# Mutations in an antibody Fv against CutA

The target is the divalent-cation tolerance protein CutA from Pseudomonadota.

Target sequence (residues written without a prefix): MSNYKLLYITCGSKLEANKIGKFLVKNKLAACTNIIPNIQSIFKWNNKVKSSKEYILIGKTQKKNIKKIIKSVKSQHSYDCPCILFFNIHSGSNTFLKWISNNS

Starting Fv (H: for heavy, L: for light, each chain numbered sequentially): VH: EVQLVESGGGLVQPKGSLKLSCATSGFTFSQYVMHWVRQAPGKDLEWVARISSKPSDYATYYAASVKDRITISRDDSQSMLYLEMNSLRSEDTAMYYCVRAPSGYNVLVLGFWGQGTTLTVSS VL: EIQMTQTTSSLSASLGDRVTISCRASQDIEGEVNWYQQQPDGAVKLLIYYAKKLFSGVPSRFSGSGSGTDYSLTITNLEQEDIATYFCQQRFTASLTFGGGTKLEIK

The two are predicted to dock like this:
């Protein structure tokens, strides 16, 4: 099992995605982040299907950072229950994986 | 209509303890993030703590100035918010407001405020 | 932690006037500011959130502006009920710090 993780966060605005993305990189909690703008999210809330415009924040990080990322993102996120998910990076180029290790 | 009614304030001695209450009505309490905000006489408003909703497992967050002395809690069955304060100091003298966030998407926005209850810490 | 400064502690104005209340953050907060009205009896209401968004039920004579470190609340066509103290508050960090307030009085 790789120590490298792909971080997935949904945000309610471009400003929020920028703020959290910058925070993660500045504090070496992610080596880099990417923002996918203007997504349409479809979900159920109070038994109603709802649609809203959101932003996806992607990050490249290590297993050791998971707990601190969750705590710090939850504390500053505008959502009550923010989407904060981690995916295993099964493999990648060795030079890029080493770069993630050195910058997170 | 959203209603927030604080109670339990009063005069207490230094190093004492007090538990403030906020009775809520007019909304599904368990689904909302709740805050406490205080204001010392003639001073700025100061955010104290928040507690997340039931779906978010009641996570709590505290201002650095009050951590370890203050506990925010809630009883969803009675629609009550609480603030328990220990080791009270003169700087804890303030009006305390119960506050509800506007929605689960704006939890760092202080949307609806009660009228407040006054805590005075005497010498 | 982020300090929010309202250098003007009080303002006097006439009914019908336009006033602007300023708030300065100690760092760039990227529009993450809210504005509140506190009545003389202590009742507090949210006016503006995310720098510019008008909260439900708030009259359109209230508006917010600014970016970076400098933010403003503007009130047009002042009415008697606008006698209050106005507070800015940053939401950029979880500490949610408030400005010192600006008391508005009507001549």
């Amino acid at each position: 099992m790789s120590n490298y993780k792909l971080l997935y966060i949904t945000c309610g605005s471009k400003l929020e995605a920028n703020k959290i993305g910058k925070f993660l990189v500045k504090n070496k909690l992610a080596a880099c982040t990417n923002i996918i703008p203007n997504i349409q999210s479809i979900f159920k809330w109070n038994n109603k299907v709802k649609s809203s415009k959101e932003y996806i924040l992607i990050g490249k990080t290590q297993k050791k950072n998971i707990k601190k990322i969750i705590k710090s993102v939850k504390s500053q996120h505008s959502y009550d229950c923010p989407c904060i998910l981690f995916f295993n990076i099964h493999s990648g180029s060795n030079t890029f994986l080493k770069w993630i290790s050195n910058n997170s | 209509e959203v209603q927030l009614v604080e109670s339990g304030g009063g005069l207490v001695q230094p190093k004492g303890s007090l538990k403030l209450s906020c009775a809520t009505s007019g909304f599904t309490f368990s689904q909302y993030v709740m805050h406490w905000v205080r204001q010392a006489p003639g001073k700025d408003l100061e955010w104290v703590a928040r507690i997340s909703s039931k779906p978010s497992d009641y996570a709590t967050y505290y201002a650095a100035s009050v951590k370890d002395r203050i506990t925010i809690s809630r009883d969803d069955s009675q629609s009550m918010l609480y603030l328990e304060m220990n080791s009270l100091r003169s700087e804890d003298t303030a009006m305390y407001y119960c506050v509800r966030a506007p929605s689960g998407y704006n939890v760092l926005v202080l949307g609806f405020w009660g009228q407040g209850t006054t805590l005075t810490v005497s010498s | 932690e982020i300090q929010m400064t309202q250098t003007t502690s009080s303002l006097s104005a006439s009914l019908g006037d336009r006033v602007t209340i300023s708030c300065r953050a100690s760092q760039d907060i990227e529009g993450e500011v809210n504005w509140y009205q506190q009545q003389p009896d202590g009742a507090v209401k949210l006016l503006i959130y995310y720098a510019k968004k008008l909260f439900s039920g708030v009259p359109s004579r209230f508006s917010g502006s600014g970016s970076g470190t400098d933010y403003s609340l503007t009130i047009t066509n002042l009415e008697q009920e606008d006698i209050a103290t106005y507070f800015c508050q940053q939401r950029f960090t979880a500490s949610l710090t408030f400005g010192g307030g600006t008391k508005l009085e009507i001549k």

All structures and effects described here come from computation, and none has been measured in an experiment.

## L:Phe92 to Val

Here's my read on L:Phe92 to Val: probably no real difference in predicted affinity. In CDR-L3, the phenylalanine rests against target Lys19 and hydrogen bonds to it through the backbone. Valine loses the hydrogen bond but still touches the lysine, so a smaller hydrophobic side chain seems adequate. The starting design remains the reference, meaning the best design so far and the one each candidate is built on.

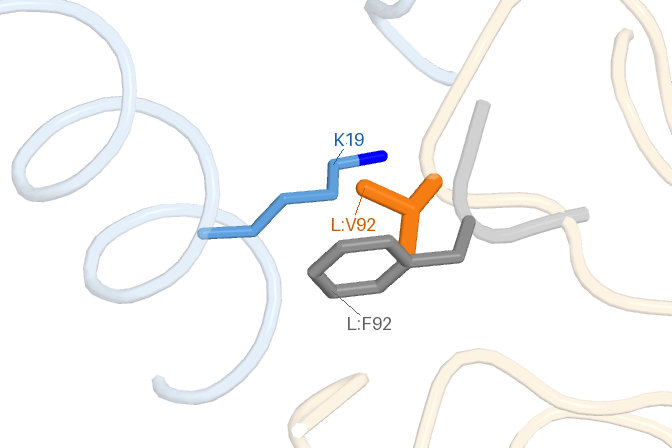
L:Phe92 to Val near target Lys19, with the old side chain in gray, the new one in orange and the target in blue. The close-ups each come from a single predicted structure, whose polar contacts are dashed; a bond that most other predictions lack is treated as absent in the text.

## L:Glu32 to Thr

Relative to the reference, L:Glu32 to Thr makes the modelled interaction neither stronger nor weaker. This CDR-L1 glutamate forms a salt bridge with target Lys19, whereas threonine simply lies against that lysine. Elsewhere, the framework residue H:Tyr61 loses contact with target Lys74. I infer that the salt bridge is worth little overall, as is common when charged groups must give up water to pair.

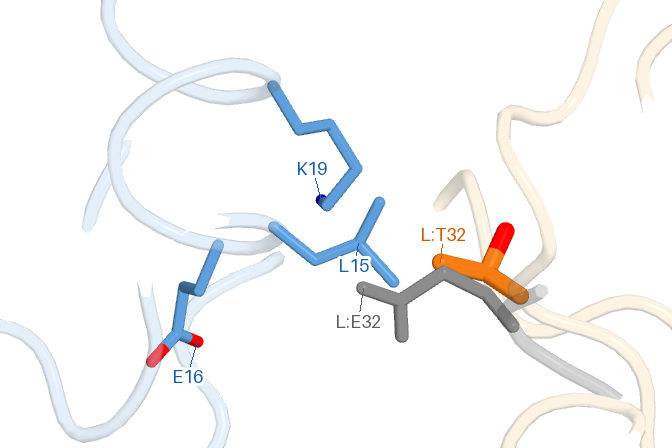
L:Glu32 to Thr, with target Leu15, Glu16 and Lys19.

## H:Ala59 to Gly

Per the model, H:Ala59 to Gly probably leaves recognition of CutA intact. The position is in CDR-H2, but neither residue makes a lasting contact with the target. Removing the methyl group appears to cost the interface nothing and offer it nothing, and the reference keeps alanine.

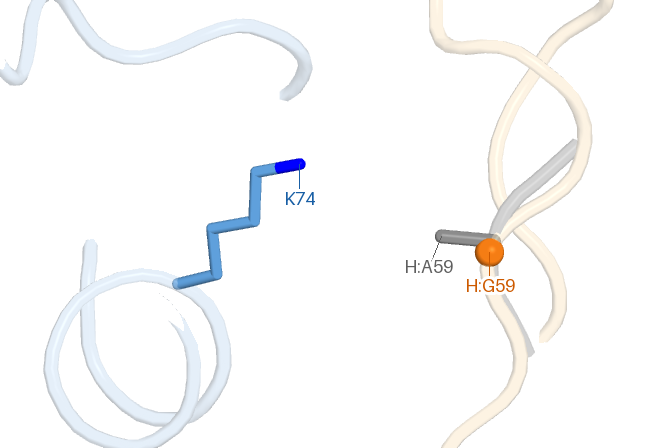
H:Ala59 to Gly, shown with target Lys74.

## L:Glu32 to Lys

My read on L:Glu32 to Lys is a large loss in predicted affinity. The glutamate pairs with target Lys19, but with lysine in its place the complex has no reliable predicted arrangement, so there are no new contacts to inspect. Repulsion between the lysines is the likely cause. That would fit the threonine candidate: removing the negative charge is tolerated, while reversing it is costly.

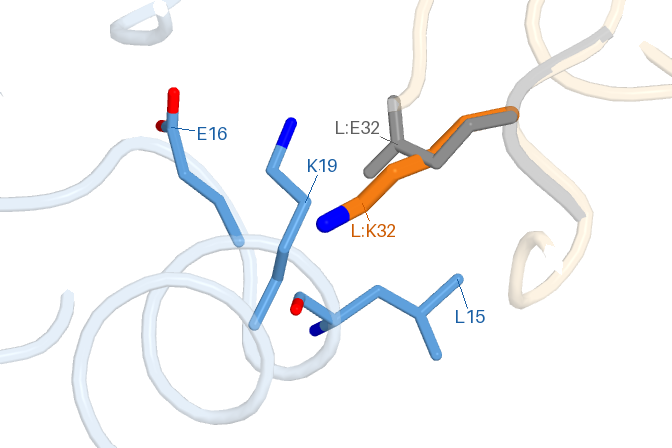
L:Glu32 to Lys laid onto the reference pose, with target Leu15, Glu16 and Lys19.

## H:Val33 to His

Compared with the reference, H:Val33 to His makes the predicted interaction much weaker. The CDR-H1 valine sits against target Asp80, and the histidine candidate cannot be placed on CutA with any confidence. My guess is that the larger, more polar ring does not fit the space beside the aspartate. Valine stays.

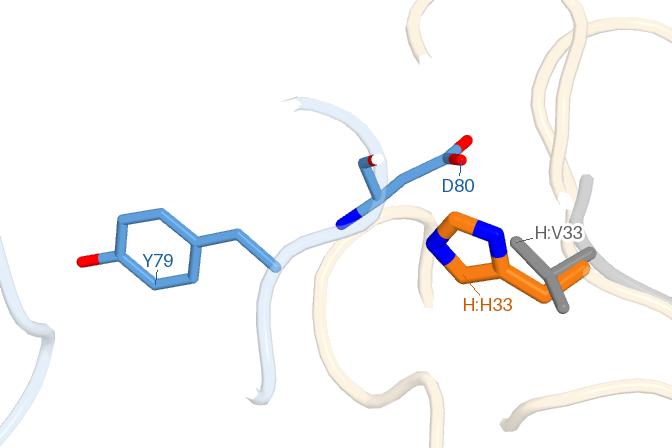
H:Val33 to His superimposed on the reference pose, with target Tyr79 and Asp80.

## H:Leu108 to Glu

According to the model, H:Leu108 to Glu probably impairs recognition severely. Leucine in CDR-H3 leans on target Gln76, while the glutamate candidate yields no trustworthy binding geometry. A plausible explanation is that a carboxylate would have to shed water here without a positive partner to compensate. The mutation is dropped.

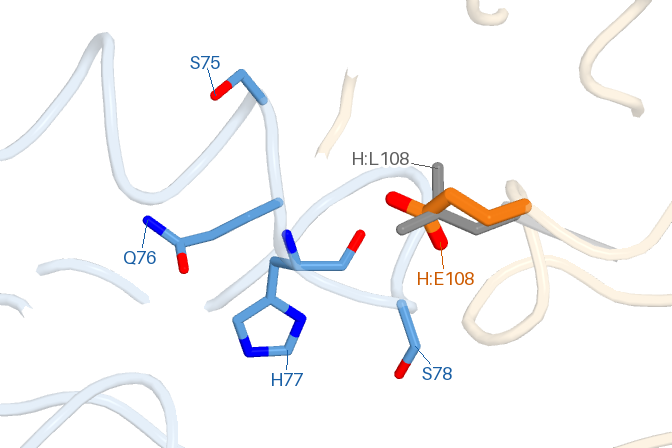
H:Leu108 to Glu laid onto the reference pose, with target Ser75, Gln76, His77 and Ser78.

## H:Tyr105 to Arg

Here's my read on H:Tyr105 to Arg: probably a gain in predicted affinity. The CDR-H3 tyrosine lies against target Phe43 and Tyr79. Arginine preserves that packing and adds a salt bridge to Glu54, hydrogen bonds to Ser52 and Tyr79, and a hydrogen bond from its backbone to Ser78.

This patch of CutA has aromatic rings next to polar and acidic groups. Arginine seems to suit it because its long stem and flat guanidinium can cover rings while also supplying charge and hydrogen bond donors. This candidate becomes the reference.

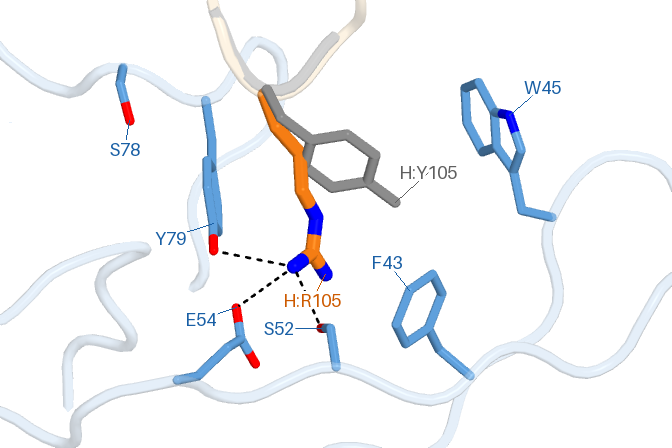
H:Tyr105 to Arg among target Phe43, Trp45, Ser52, Glu54, Ser78 and Tyr79.

## H:Gly104 to Leu

Against the new reference, H:Gly104 to Leu leaves the computed interaction about as strong as before. This CDR-H3 glycine makes a backbone-to-backbone hydrogen bond with target Asp80. Leucine retains it and also packs against the aspartate. There is evidently room for a side chain, but a greasy contact with a charged residue may earn little. The reference is unchanged.

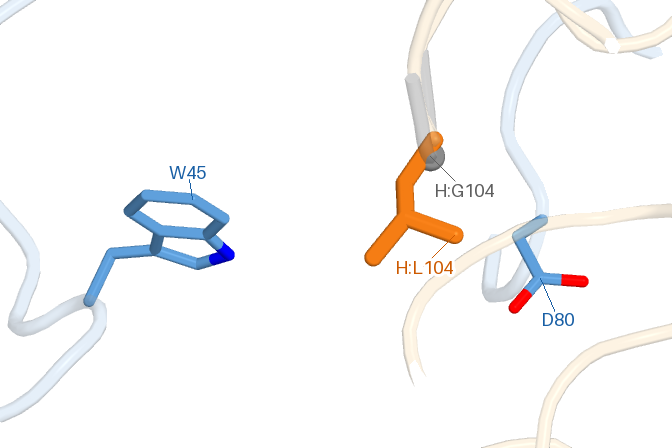
H:Gly104 to Leu, with target Trp45 and Asp80.

## H:Asn106 to Ser

Per the model, H:Asn106 to Ser probably impairs recognition of the target. The backbone of this CDR-H3 asparagine hydrogen bonds to the backbone of target Ser78, which serine only grazes. Hydrogen bonds also disappear in CDR-H2: from H:Arg50 to the Ser75 backbone, from H:Ser53 to Asp80, and from H:Ser56 to the Asp80 backbone.

In exchange, H:Thr28 meets target Asn46, and H:Gln31 meets Trp45 and Asn46. I read this as a shift in how the heavy chain sits, with the new packing failing to repay the lost bonds. Asparagine is retained.

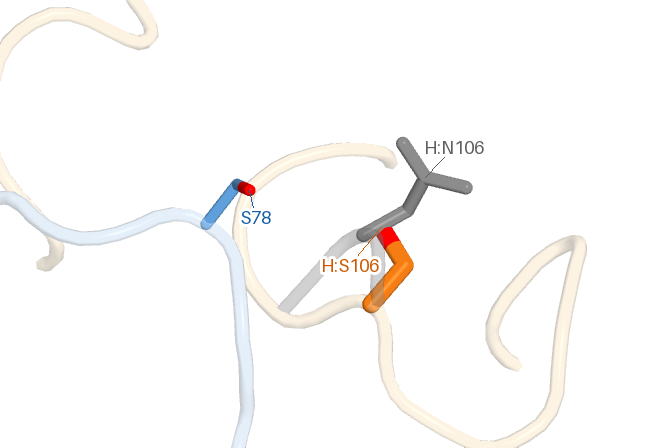
H:Asn106 to Ser beside target Ser78.

## L:Tyr50 to Asn

For L:Tyr50 to Asn, my read is no real change in expected affinity. The CDR-L2 tyrosine only brushes target Ser78, and asparagine has no consistent contact at all. The ring appears to contribute little at this edge of the site, but replacing it brings no benefit, so it stays.

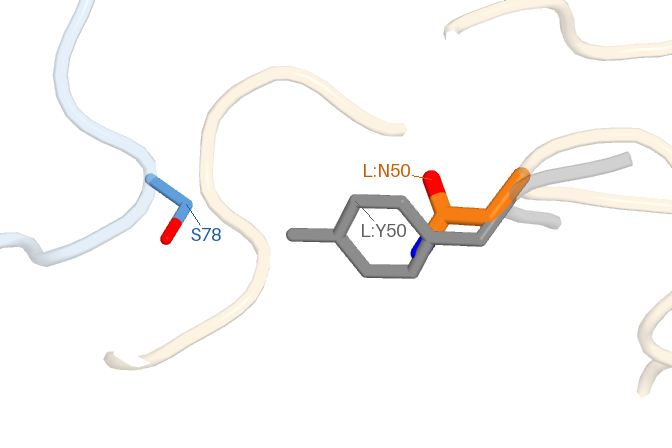
L:Tyr50 to Asn, shown with target Ser78.

## H:Gly104 to His

Relative to the reference, H:Gly104 to His makes the predicted interaction stronger. Histidine keeps the main-chain hydrogen bond that glycine makes with target Asp80 and adds packing against Trp45. Leucine at this position makes no such contact and gives no gain, so the benefit probably comes from a flat ring meeting the tryptophan more than from bulk alone. The mutation joins H:Arg105 in the reference.

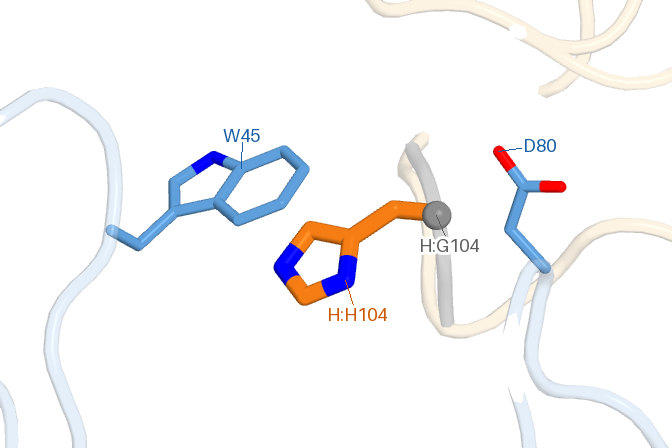
H:Gly104 to His, with target Trp45 and Asp80.

## L:Glu32 to Phe

The model suggests that L:Glu32 to Phe enhances recognition of CutA. In the current reference, the glutamate touches target Lys19 without forming the earlier salt bridge. Phenylalanine contacts both Lys19 and Leu15, and a salt bridge appears between L:Arg91 and target Glu16.

Leu15 and the hydrocarbon stem of Lys19 offer a nonpolar surface on this helix. With threonine neutral and lysine very costly, I infer that the position rewards covering that surface and tolerates positive charge poorly. Phenylalanine is carried forward.

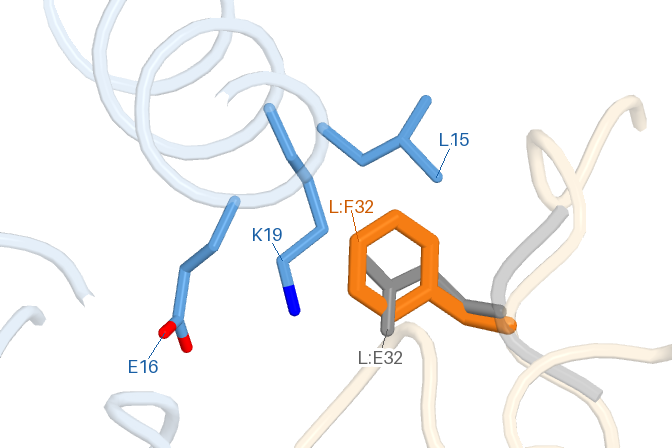
L:Glu32 to Phe, with target Leu15, Glu16 and Lys19.

## L:Phe92 to Tyr

Here's my read on L:Phe92 to Tyr: probably the same predicted affinity. Both residues rest on target Lys19 and hydrogen bond to it through the backbone, and the added hydroxyl finds no partner on CutA. Together with the valine candidate, this suggests a fairly permissive position. The reference keeps phenylalanine.

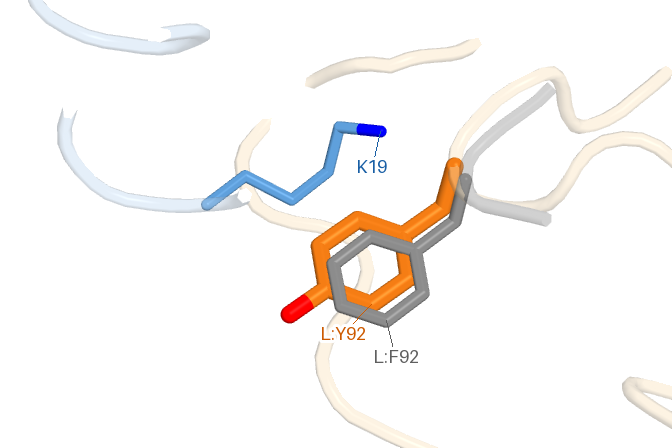
L:Phe92 to Tyr beside target Lys19.

## L:Arg91 to Tyr

Next to the reference, L:Arg91 to Tyr makes the modelled interaction neither tighter nor looser. This CDR-L3 arginine has mixed surroundings: it forms a salt bridge with target Glu16 but also lies near the positive Lys19. Tyrosine gives up both the attraction and the repulsion, and only skims Lys19. The effects may roughly cancel, and the mutation is not taken up.

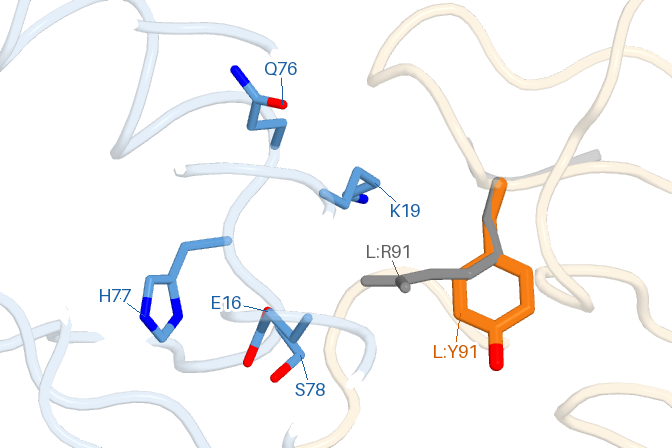
L:Arg91 to Tyr, with target Glu16, Lys19, Gln76, His77 and Ser78.

## L:Ala94 to Ser

Per the model, L:Ala94 to Ser probably leaves recognition as it is. Either residue at this CDR-L3 position sits against target Ser75. Serine is close to alanine in size and its hydroxyl adds no hydrogen bond to the target, which likely explains the tie. Alanine remains in the reference.

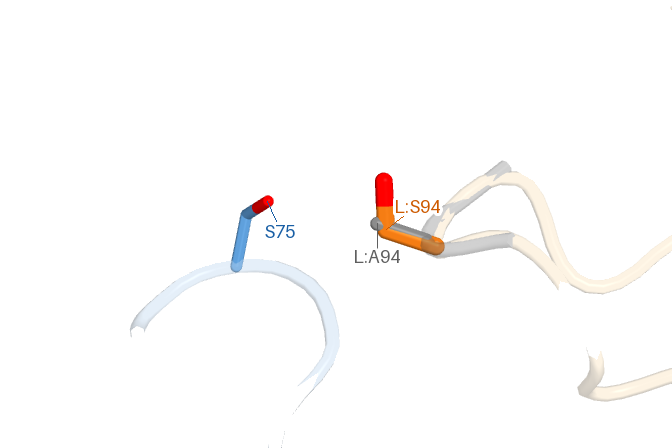
L:Ala94 to Ser next to target Ser75.

## L:Arg91 to Met

My read on L:Arg91 to Met is a probable gain in computed affinity. Methionine loses the salt bridge with target Glu16, removes the positive charge near Lys19, and makes only marginal contact with that lysine.

Relief of repulsion may help, but tyrosine removes the same charge without a gain. Perhaps the slimmer, flexible methionine is easier to accommodate, although the contacts do not explain the difference. This candidate becomes the reference.

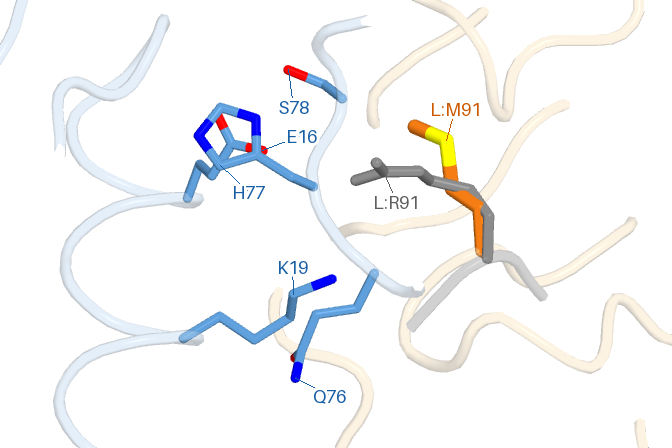
L:Arg91 to Met, with target Glu16, Lys19, Gln76, His77 and Ser78.

## H:Ser53 to Tyr

Relative to the reference, H:Ser53 to Tyr makes the predicted interaction far weaker. The CDR-H2 serine hydrogen bonds to target Asp80, whereas tyrosine merely presses against it. Tyrosine also has a hydroxyl, but holds it much farther from the backbone, so the carboxylate probably trades a well-placed donor for a crowding ring. Serine stays.

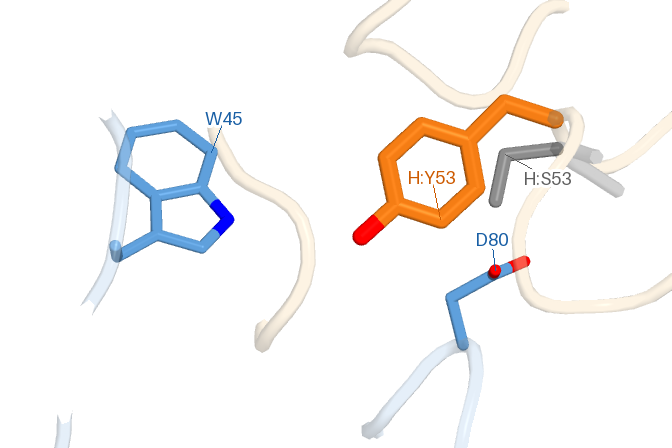
H:Ser53 to Tyr, with target Trp45 and Asp80.

## What the predictions favor against CutA

The best design in the series combines H:Tyr105 to Arg, H:Gly104 to His, L:Glu32 to Phe and L:Arg91 to Met. It ranks far above the start in the predictions, and its interface is modelled with confidence.

Its sequence: VH: EVQLVESGGGLVQPKGSLKLSCATSGFTFSQYVMHWVRQAPGKDLEWVARISSKPSDYATYYAASVKDRITISRDDSQSMLYLEMNSLRSEDTAMYYCVRAPSHRNVLVLGFWGQGTTLTVSS VL: EIQMTQTTSSLSASLGDRVTISCRASQDIEGFVNWYQQQPDGAVKLLIYYAKKLFSGVPSRFSGSGSGTDYSLTITNLEQEDIATYFCQQMFTASLTFGGGTKLEIK

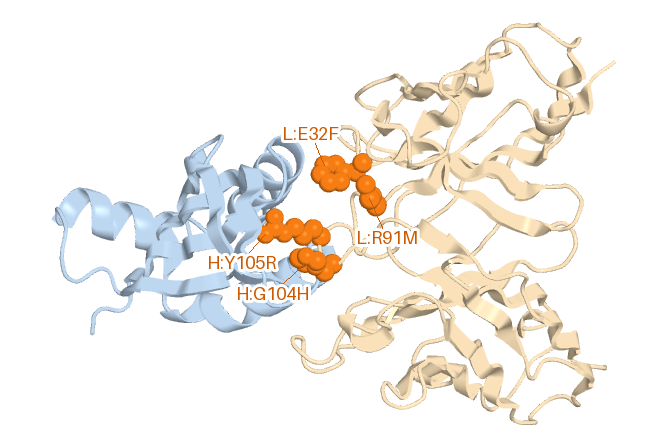
The whole final complex, with CutA in pale blue, the Fv in pale orange and the side chains that differ from the start as orange spheres.

The modelled interface centres on the target loop from Ser78 to Asp80. H:His104, H:Asn106 and H:Val107 hold it backbone to backbone, while H:Val33, H:Ser53 and H:Ser56 gather around Asp80. The predictions favor keeping H:Val33 compact, H:Ser53 a short hydrogen bond donor, H:Asn106 in place and H:Leu108 nonpolar against target Gln76. Nearby, they reward a histidine ring at H:104 that reaches Trp45, and an arginine at H:105 that covers Phe43 and Tyr79 while pairing with Glu54.

On the light chain, they favor an aromatic side chain at L:32 over target Leu15 and Lys19, and methionine over arginine or tyrosine at L:91. L:Glu30 pairs with target Lys22, though no candidate tests its value. H:59, L:50, L:92 and L:94 tolerate the substitutions tried. The changes to avoid, on these predictions, are bulky rings at H:33 or H:53, a negative charge at H:108, a positive charge at L:32, and shortening H:Asn106 to serine.